Target, a DUF3253 domain-containing protein from Cyclobacteriaceae: MENHSILETAILEMGRIKGENSFLPSEVAQWIYPQDWRYFMPELLDAMMALYKKGKIMITLNGDPIDPKGKIEGLIRITLIEQTK

Starting binder: SLREEVEKEMEELKKAIEKYRKKLTPEHIKLLEKLLKVLEESKGETDSRKAFFRVIGAMREIGKAKGSPPEVIVALRRKIQPVLAAILDLIDS

Folding the sequences together gives this model.
């Protein structure tokens, strides 16, 4: 059964809006829940990592591609991976 | 069935709203009732992106209004997520 993650969907839709431009994970949370977005940051980061593992987004940490085994401390930016046809 | 899953999640959301009703302002109750209507209408939607954005819009209005305890609003918003996910699964099935 295909299961939608609303936060994964939101990240992908932000990526469609941004095109080639990167965006912060917090921009997605702030878009969906503008007052209390911080409550959703752990869930959002989990959704982000799920999309990364599926190959749907690129993630940089302080400008460098992430090490999925590394510690995530610093400036995270997300970019949508365009499908090649 | 995917329709049964949608109805299950809708019922759980309605129960949560009733559980917290006395802690909610009239404005938040009105917005939650509008959200329930949007969710119900989305069951017949054929475009999952359109359904997603309509529900997100209603969720944003709930989150912008003030006067109810934030922890209640956050808890209810978390109950909305599985309803929307089930509806999107139904549309895309």
């Amino acid at each position: 059964m295909e299961n939608h993650s609303i936060l994964e969907t939101a990240i992908l839709e932000m990526g469609r809006i941004k095109g080639e431009n990167s965006f912060l994970p917090s921009e997605v949370a702030q878009w969906i829940y503008p007052q209390d977005w911080r409550y959703f940051m752990p869930e959002l980061l989990d959704a982000m990592m799920a999309l990364y593992k599926k190959g749907k987004i690129m993630i940089t940490l302080n400008g460098d591609p992430i090490d999925p085994k590394g510690k995530i401390e610093g400036l995270i930016r997300i970019t949508l991976i365009e499908q090649t046809k | 069935s995917l329709r049964e899953e949608v109805e299950k999640e809708m019922e759980e959301l309605k129960k949560a709203i009733e559980k917290y009703r006395k802690k909610l302002t009239p404005e938040h109750i009105k917005l939650l009732e509008k959200l329930l209507k949007v969710l119900e209408e989305s069951k017949g939607e054929t475009d999952s992106r359109k359904a997603f954005f309509r529900v997100i819009g209603a969720m944003r209005e709930i989150g912008k209004a003030k006067g109810s305890p934030p922890e209640v609003i956050v808890a209810l918003r978390r109950k909305i997520q599985p309803v929307l996910a089930a509806i999107l699964d139904l549309i895309d099935s």

The site combines the target's N-terminal residues, a helical face bearing I6, T9, A10 and E13, and a stretch from W31 to E43 that includes the Y33–D36 loop. The binder meets it with helices 3 and 4. All structures and effects described here are computed predictions, not measurements. Each mutant is compared with the template, the best design up to that point.

## Mutant 1: I56Y

The binder's I56, on helix 3, only grazes the target's I6 and I32. Tyrosine here is predicted to impair binding severely. No reliable complex emerges, so the new contacts are unknown, but the space between the two target isoleucines may be too tight for a large ring with a polar tip.

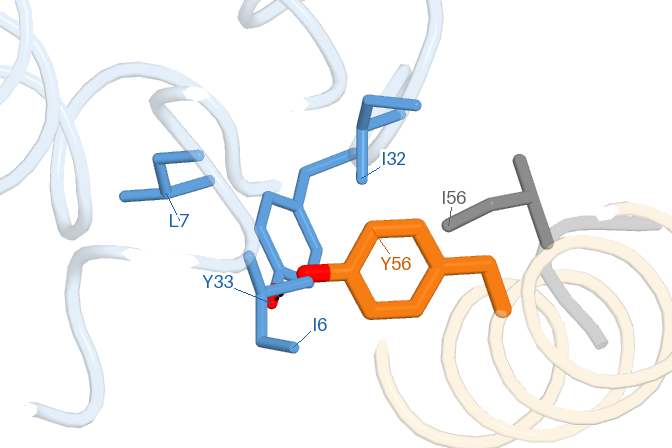
The I56Y edit near target I6, L7, I32 and Y33, with the old side chain gray, the new one orange and target residues blue. Only one of the repeated predictions is pictured each time, with dashes for its possible hydrogen bonds; the text counts only contacts that most of the models share.

## Mutant 2: R49H and A85Y

On helix 3, R49 forms a salt bridge with target E13, close to the like charge of target R16. On helix 4, A85 rests against target H4 and I6. Together the edits cause a steep drop in predicted binding, and the binder cannot be placed with confidence. Histidine probably cannot keep the salt bridge, and tyrosine may crowd the target's N-terminus. Either could be responsible.

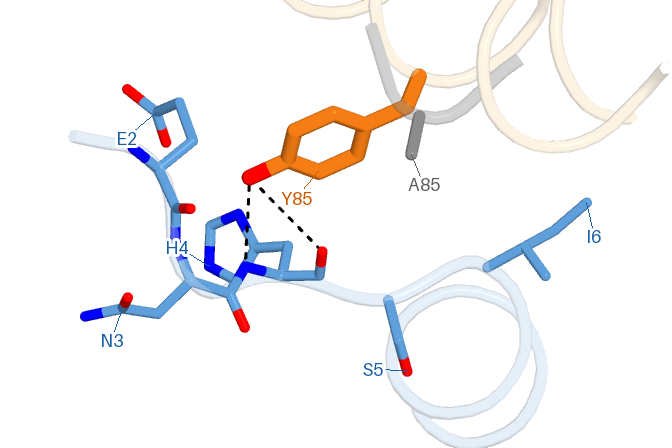
The A85Y edit beside target N3, H4, S5 and I6.

## Mutant 3: F52H

The binder's F52 lies across T9, A10 and E13 on the target helix. This edit alone is predicted to impair binding greatly, leaving no dependable model of the complex. Histidine is smaller and more polar, so it likely covers this patch less well and costs more to bury.

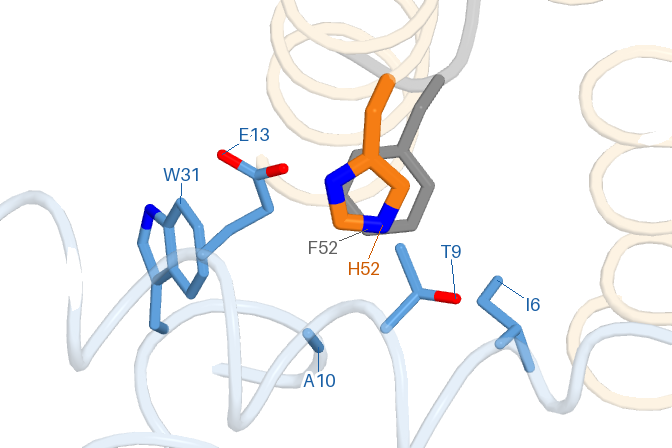
The F52H edit facing target T9, A10, E13 and W31.

## Mutant 4: R77K

From helix 4, R77 hydrogen-bonds to the backbone of target I32 and leans on Y33. Predicted binding is essentially unchanged with lysine. K77 gives up the backbone bond but keeps Y33, reaches F40 and forms a salt bridge with D36. Elsewhere, binder R60 and K64 lose packing against W31 and P34, respectively. The gains and losses seem to cancel.

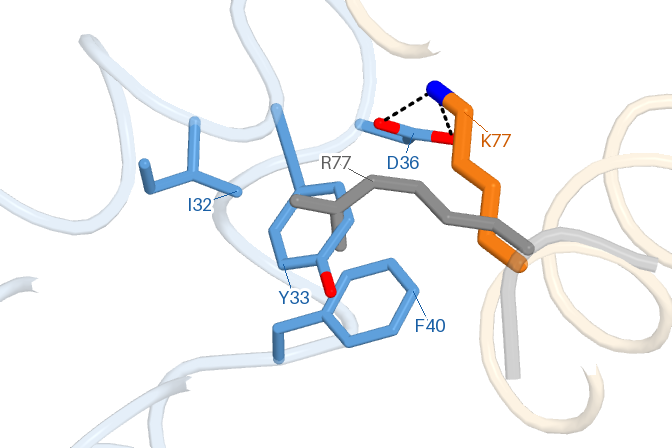
The R77K edit among target I32, Y33, D36 and F40.

## Mutant 5: F53W, I73V and D92P

F53 sits against target E13 and W31, I73 has no lasting target contact, and D92 hydrogen-bonds to target H4. The combination makes little difference to predicted binding. W53 keeps both neighbors and adds a hydrogen bond to E13, V73 stays clear of the target, and P92 lets go of H4. Binder Q81 gains a bond to E43, while R77 loses its bond to I32. Position 53 appears to have room for a larger ring, though opposing effects could be hidden here.

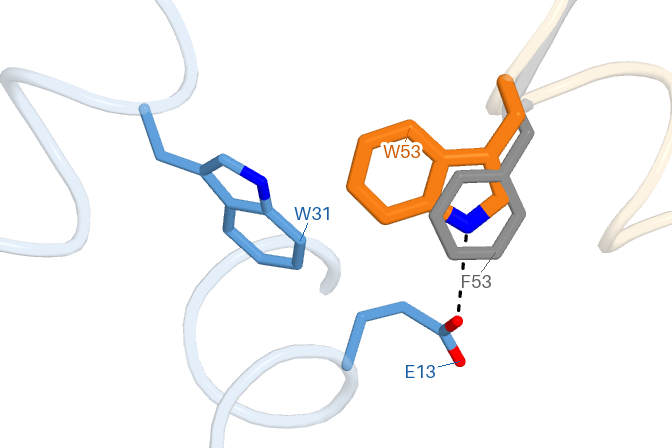
The F53W edit next to target E13 and W31.

## Mutant 6: V74F

V74, on helix 4, nestles against target D36, Y39 and F40. Phenylalanine is predicted to impair binding. F74 still meets the two aromatic residues but loses D36, and binder R78 no longer bonds to the Y39 backbone. The bulkier side chain may hold the helix away from a surface that valine fits closely.

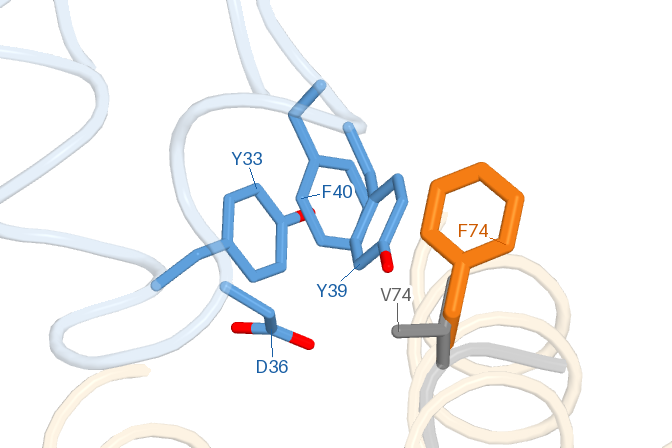
The V74F edit beside target Y33, D36, Y39 and F40.

## Mutant 7: G63N and L84V

G63 brushes target Q35, and L84 rests on target I6. Modelled binding is weaker for this pair. N63 bonds to the I32 backbone and touches Y33 and P34, while V84 retains I6. However, binder R77 and R78 lose their bonds to the target backbone, and A85 loses I6. Asparagine may displace R77 from I32, or the shorter valine may shift helix 4; the effects cannot be separated.

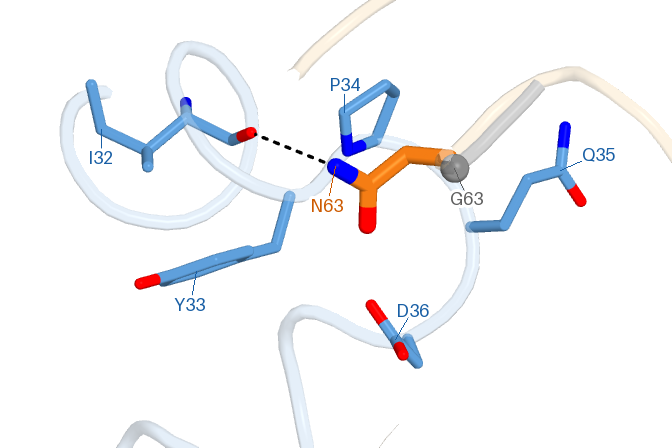
The G63N edit along the target segment from I32 to D36.

## Mutant 8: F53Y, K66R and A85L

In the template, F53 contacts target E13 and W31, the loop residue K66 skims Q35, and A85 touches H4 and I6. These edits are predicted to improve binding, and the mutant becomes the template. Y53 keeps its packing and adds a hydrogen bond to E13, R66 remains at the fringe of Q35, and L85 meets H4 and I6 with a larger nonpolar side chain. Binder L88 and D89 lose packing and hydrogen bonds to H4, respectively.

The hydroxyl and the leucine are both plausible contributors. Since W53 also bonded to E13 without a net gain, that bond cannot simply be given the credit.

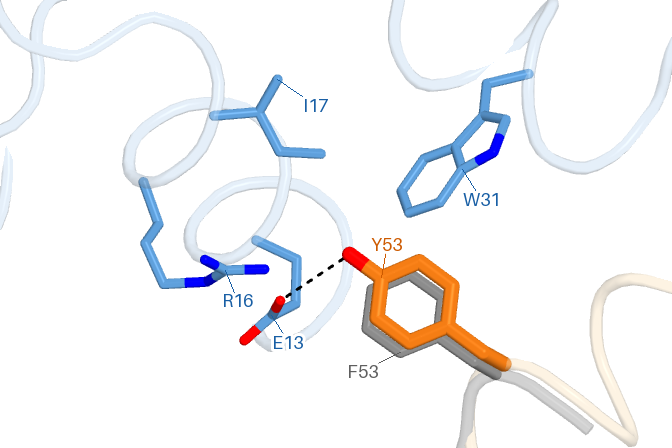
The F53Y edit near target E13, R16, I17 and W31.

## Mutant 9: F52Y, R60E and V74L

F52 covers target T9 and A10, R60 bonds to the W31 backbone and lies against W31 and P34, and V74 contacts D36, Y39 and F40. Predicted binding falls sharply, and no trustworthy arrangement is found. Glutamate cannot donate arginine's hydrogen bond, and the other edits add bulk at positions that already look sensitive. Any of the three could be at fault.

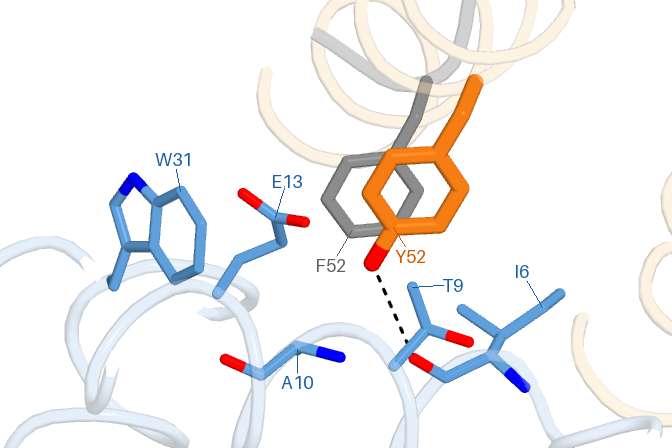
The F52Y edit facing target T9, A10, E13 and W31.

## Mutant 10: S42N and K64E

S42, on helix 2, makes no persistent target contact. K64 lies against target P34 and bonds to Q35 through its own backbone. The pair is predicted to improve binding, so both edits enter the template. N42 stays off the target and E64 keeps the same contacts as lysine, which leaves the gain unexplained. An effect on the binder's charge or fold is possible.

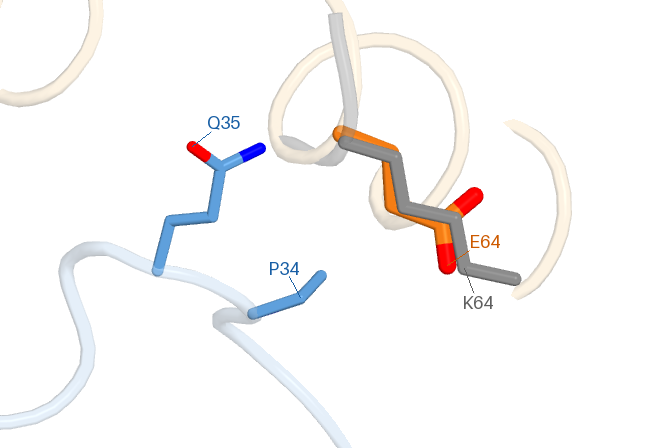
The K64E edit beside target P34 and Q35.

## Mutant 11: R49K, F52H and I73M

R49 pairs with target E13 and touches R16, F52 spans T9, A10, E13 and W31, and I73 just reaches D36. A large loss of predicted binding follows. K49 holds no stable contact, H52 keeps only T9, to which it hydrogen-bonds, and M73 remains peripheral. Binder Y53 also loses W31. F52H was damaging alone and could account for the result, though the missing salt bridge may add to it.

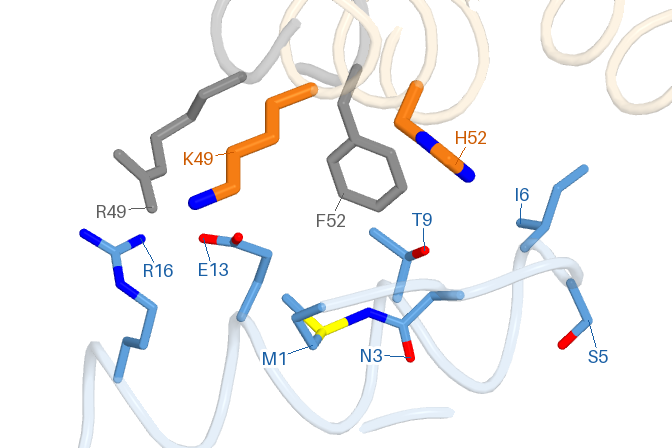
The F52H and R49K edits near target I6, T9, E13 and R16.

## Mutant 12: R77Q

In the current template, R77 bonds to the target's I32 backbone, touches Y33 and forms a salt bridge with D36. Glutamine is predicted to improve binding and is carried forward. Q77 drops both polar interactions and settles against Y33 and F40. Lysine also reached F40 without benefit, so the advantage may lie in placing a shorter, uncharged side chain beside these rings, where a charge would be costly to shield from water.

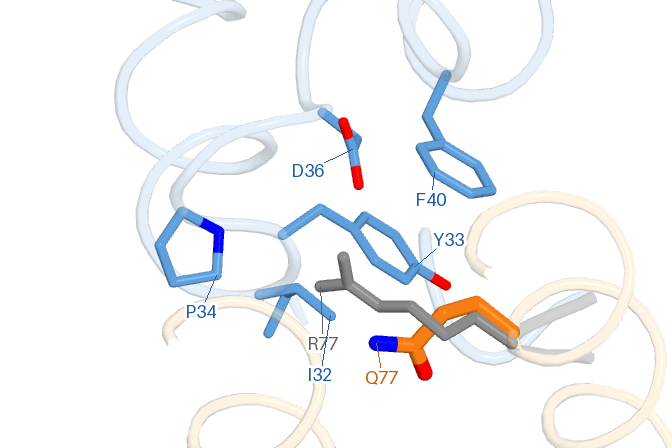
The R77Q edit among target I32, Y33, D36 and F40.

## Mutant 13: Q77R and L85A

Both edits restore starting residues. Q77 lies against target Y33 and F40, and L85 against H4 and S5. The double reversal is predicted to impair binding strongly. R77 regains its I32 bond and D36 salt bridge, and A85 touches H4 and I6, while binder Y53 loses packing with E13 and M59 with I6. The result agrees with the preference for glutamine. Its size suggests that L85 helps too, although that edit is not isolated.

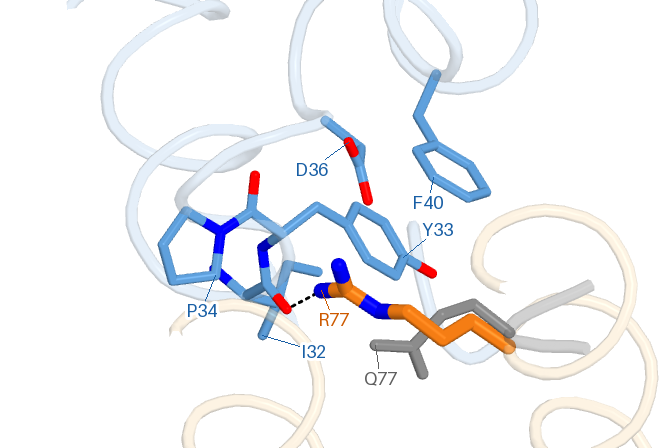
The Q77R edit among target I32, Y33, D36 and F40.

## Mutant 14: E64A

E64 touches target P34 and makes a main-chain hydrogen bond to Q35. With alanine, modelled binding holds about level, and the template keeps E64. A64 loses P34 but retains the bond, and binder A65 adds another from its backbone to Q35. The glutamate side chain therefore seems dispensable, and its negative charge is an unlikely source of the gain in mutant 10.

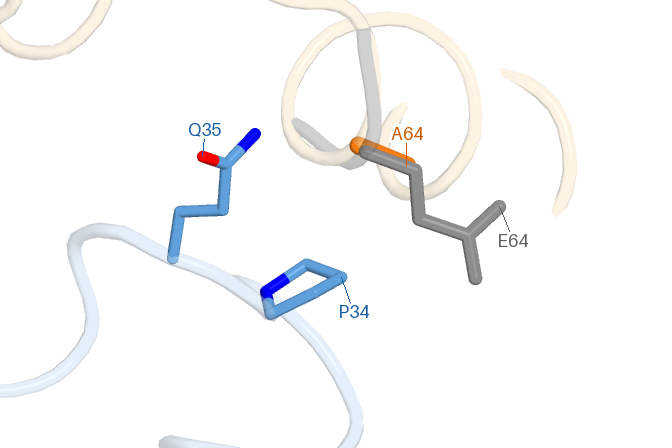
The E64A edit beside target P34 and Q35.

## Mutant 15: V74F

This edit returns on the newer template, where V74 still contacts target D36, Y39 and F40. Here it is predicted to impair binding heavily. F74 again keeps Y39 and F40 but loses D36, and a new bond from binder Q81 to E43 does not compensate. Losses on two templates suggest that the ring is too large for this spot.

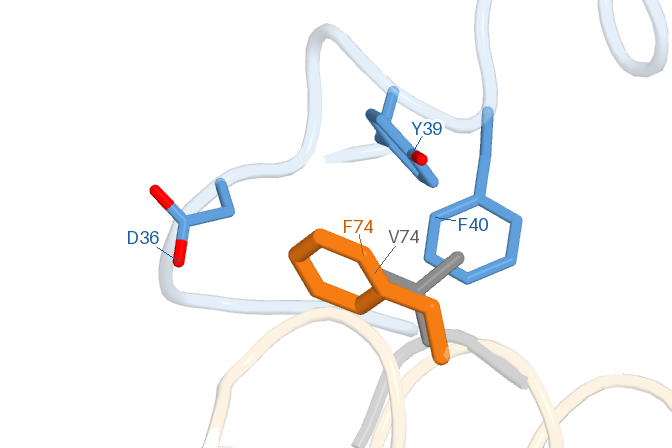
The V74F edit beside target D36, Y39 and F40.

## Mutant 16: F52H and Y53F

F52 covers target T9, A10, E13 and W31, while Y53 bonds to E13 and rests against it and W31. Predicted binding is much poorer after these edits. H52 touches only T9, and F53 keeps its packing without the hydrogen bond. Binder R66 also loses a bond to Q35. Given the earlier F52H results, histidine is the likely main cause, and the value of the tyrosine hydroxyl remains open.

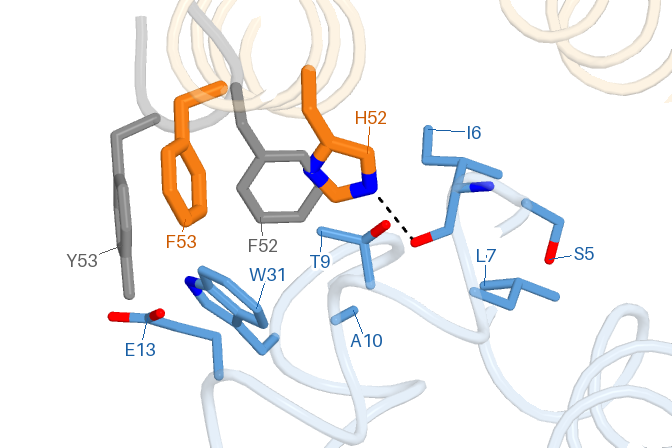
The F52H and Y53F edits near target T9, A10, E13 and W31.

## The resulting design

The best design overall is mutant 12, which carries S42N, F53Y, K64E, K66R, R77Q and A85L. It is predicted to bind far better than the starting binder, with a confidently modelled interface.

Its sequence: SLREEVEKEMEELKKAIEKYRKKLTPEHIKLLEKLLKVLEENKGETDSRKAFYRVIGAMREIGEARGSPPEVIVALQRKIQPVLLAILDLIDS

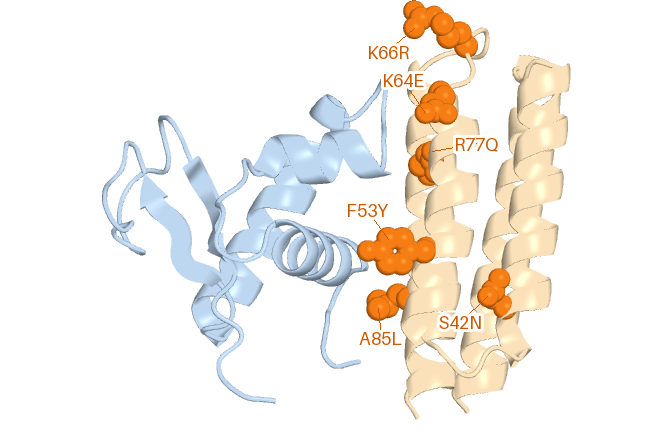
The whole final complex, with the target pale blue, the binder pale orange and side chains that differ from the start as orange spheres.

## What the target wants

On binder helix 3, the predictions favor phenylalanine at 52 over the target's T9, A10, E13 and W31, and a compact aliphatic residue at 56 beside I32. An aromatic at 53 suits E13 and W31, with tyrosine in the best design. R49, paired with E13, and R60, bonded to the W31 backbone, are worth keeping, though neither was edited alone. Position 64 reaches Q35 through its backbone and accepts alanine as readily as glutamate.

On helix 4, they favor a small valine at 74 against D36, Y39 and F40, and neutral glutamine at 77 against Y33 and F40. R78 supplies a salt bridge to E43, and leucines at 84 and 85 cover I6 and H4, with less direct evidence for their importance.

The clearest edits to avoid are histidine at 52, tyrosine at 56 and phenylalanine at 74. Extra polar contacts are a poor guide here, since the predictions prefer Q77 to an arginine that makes both a hydrogen bond and a salt bridge.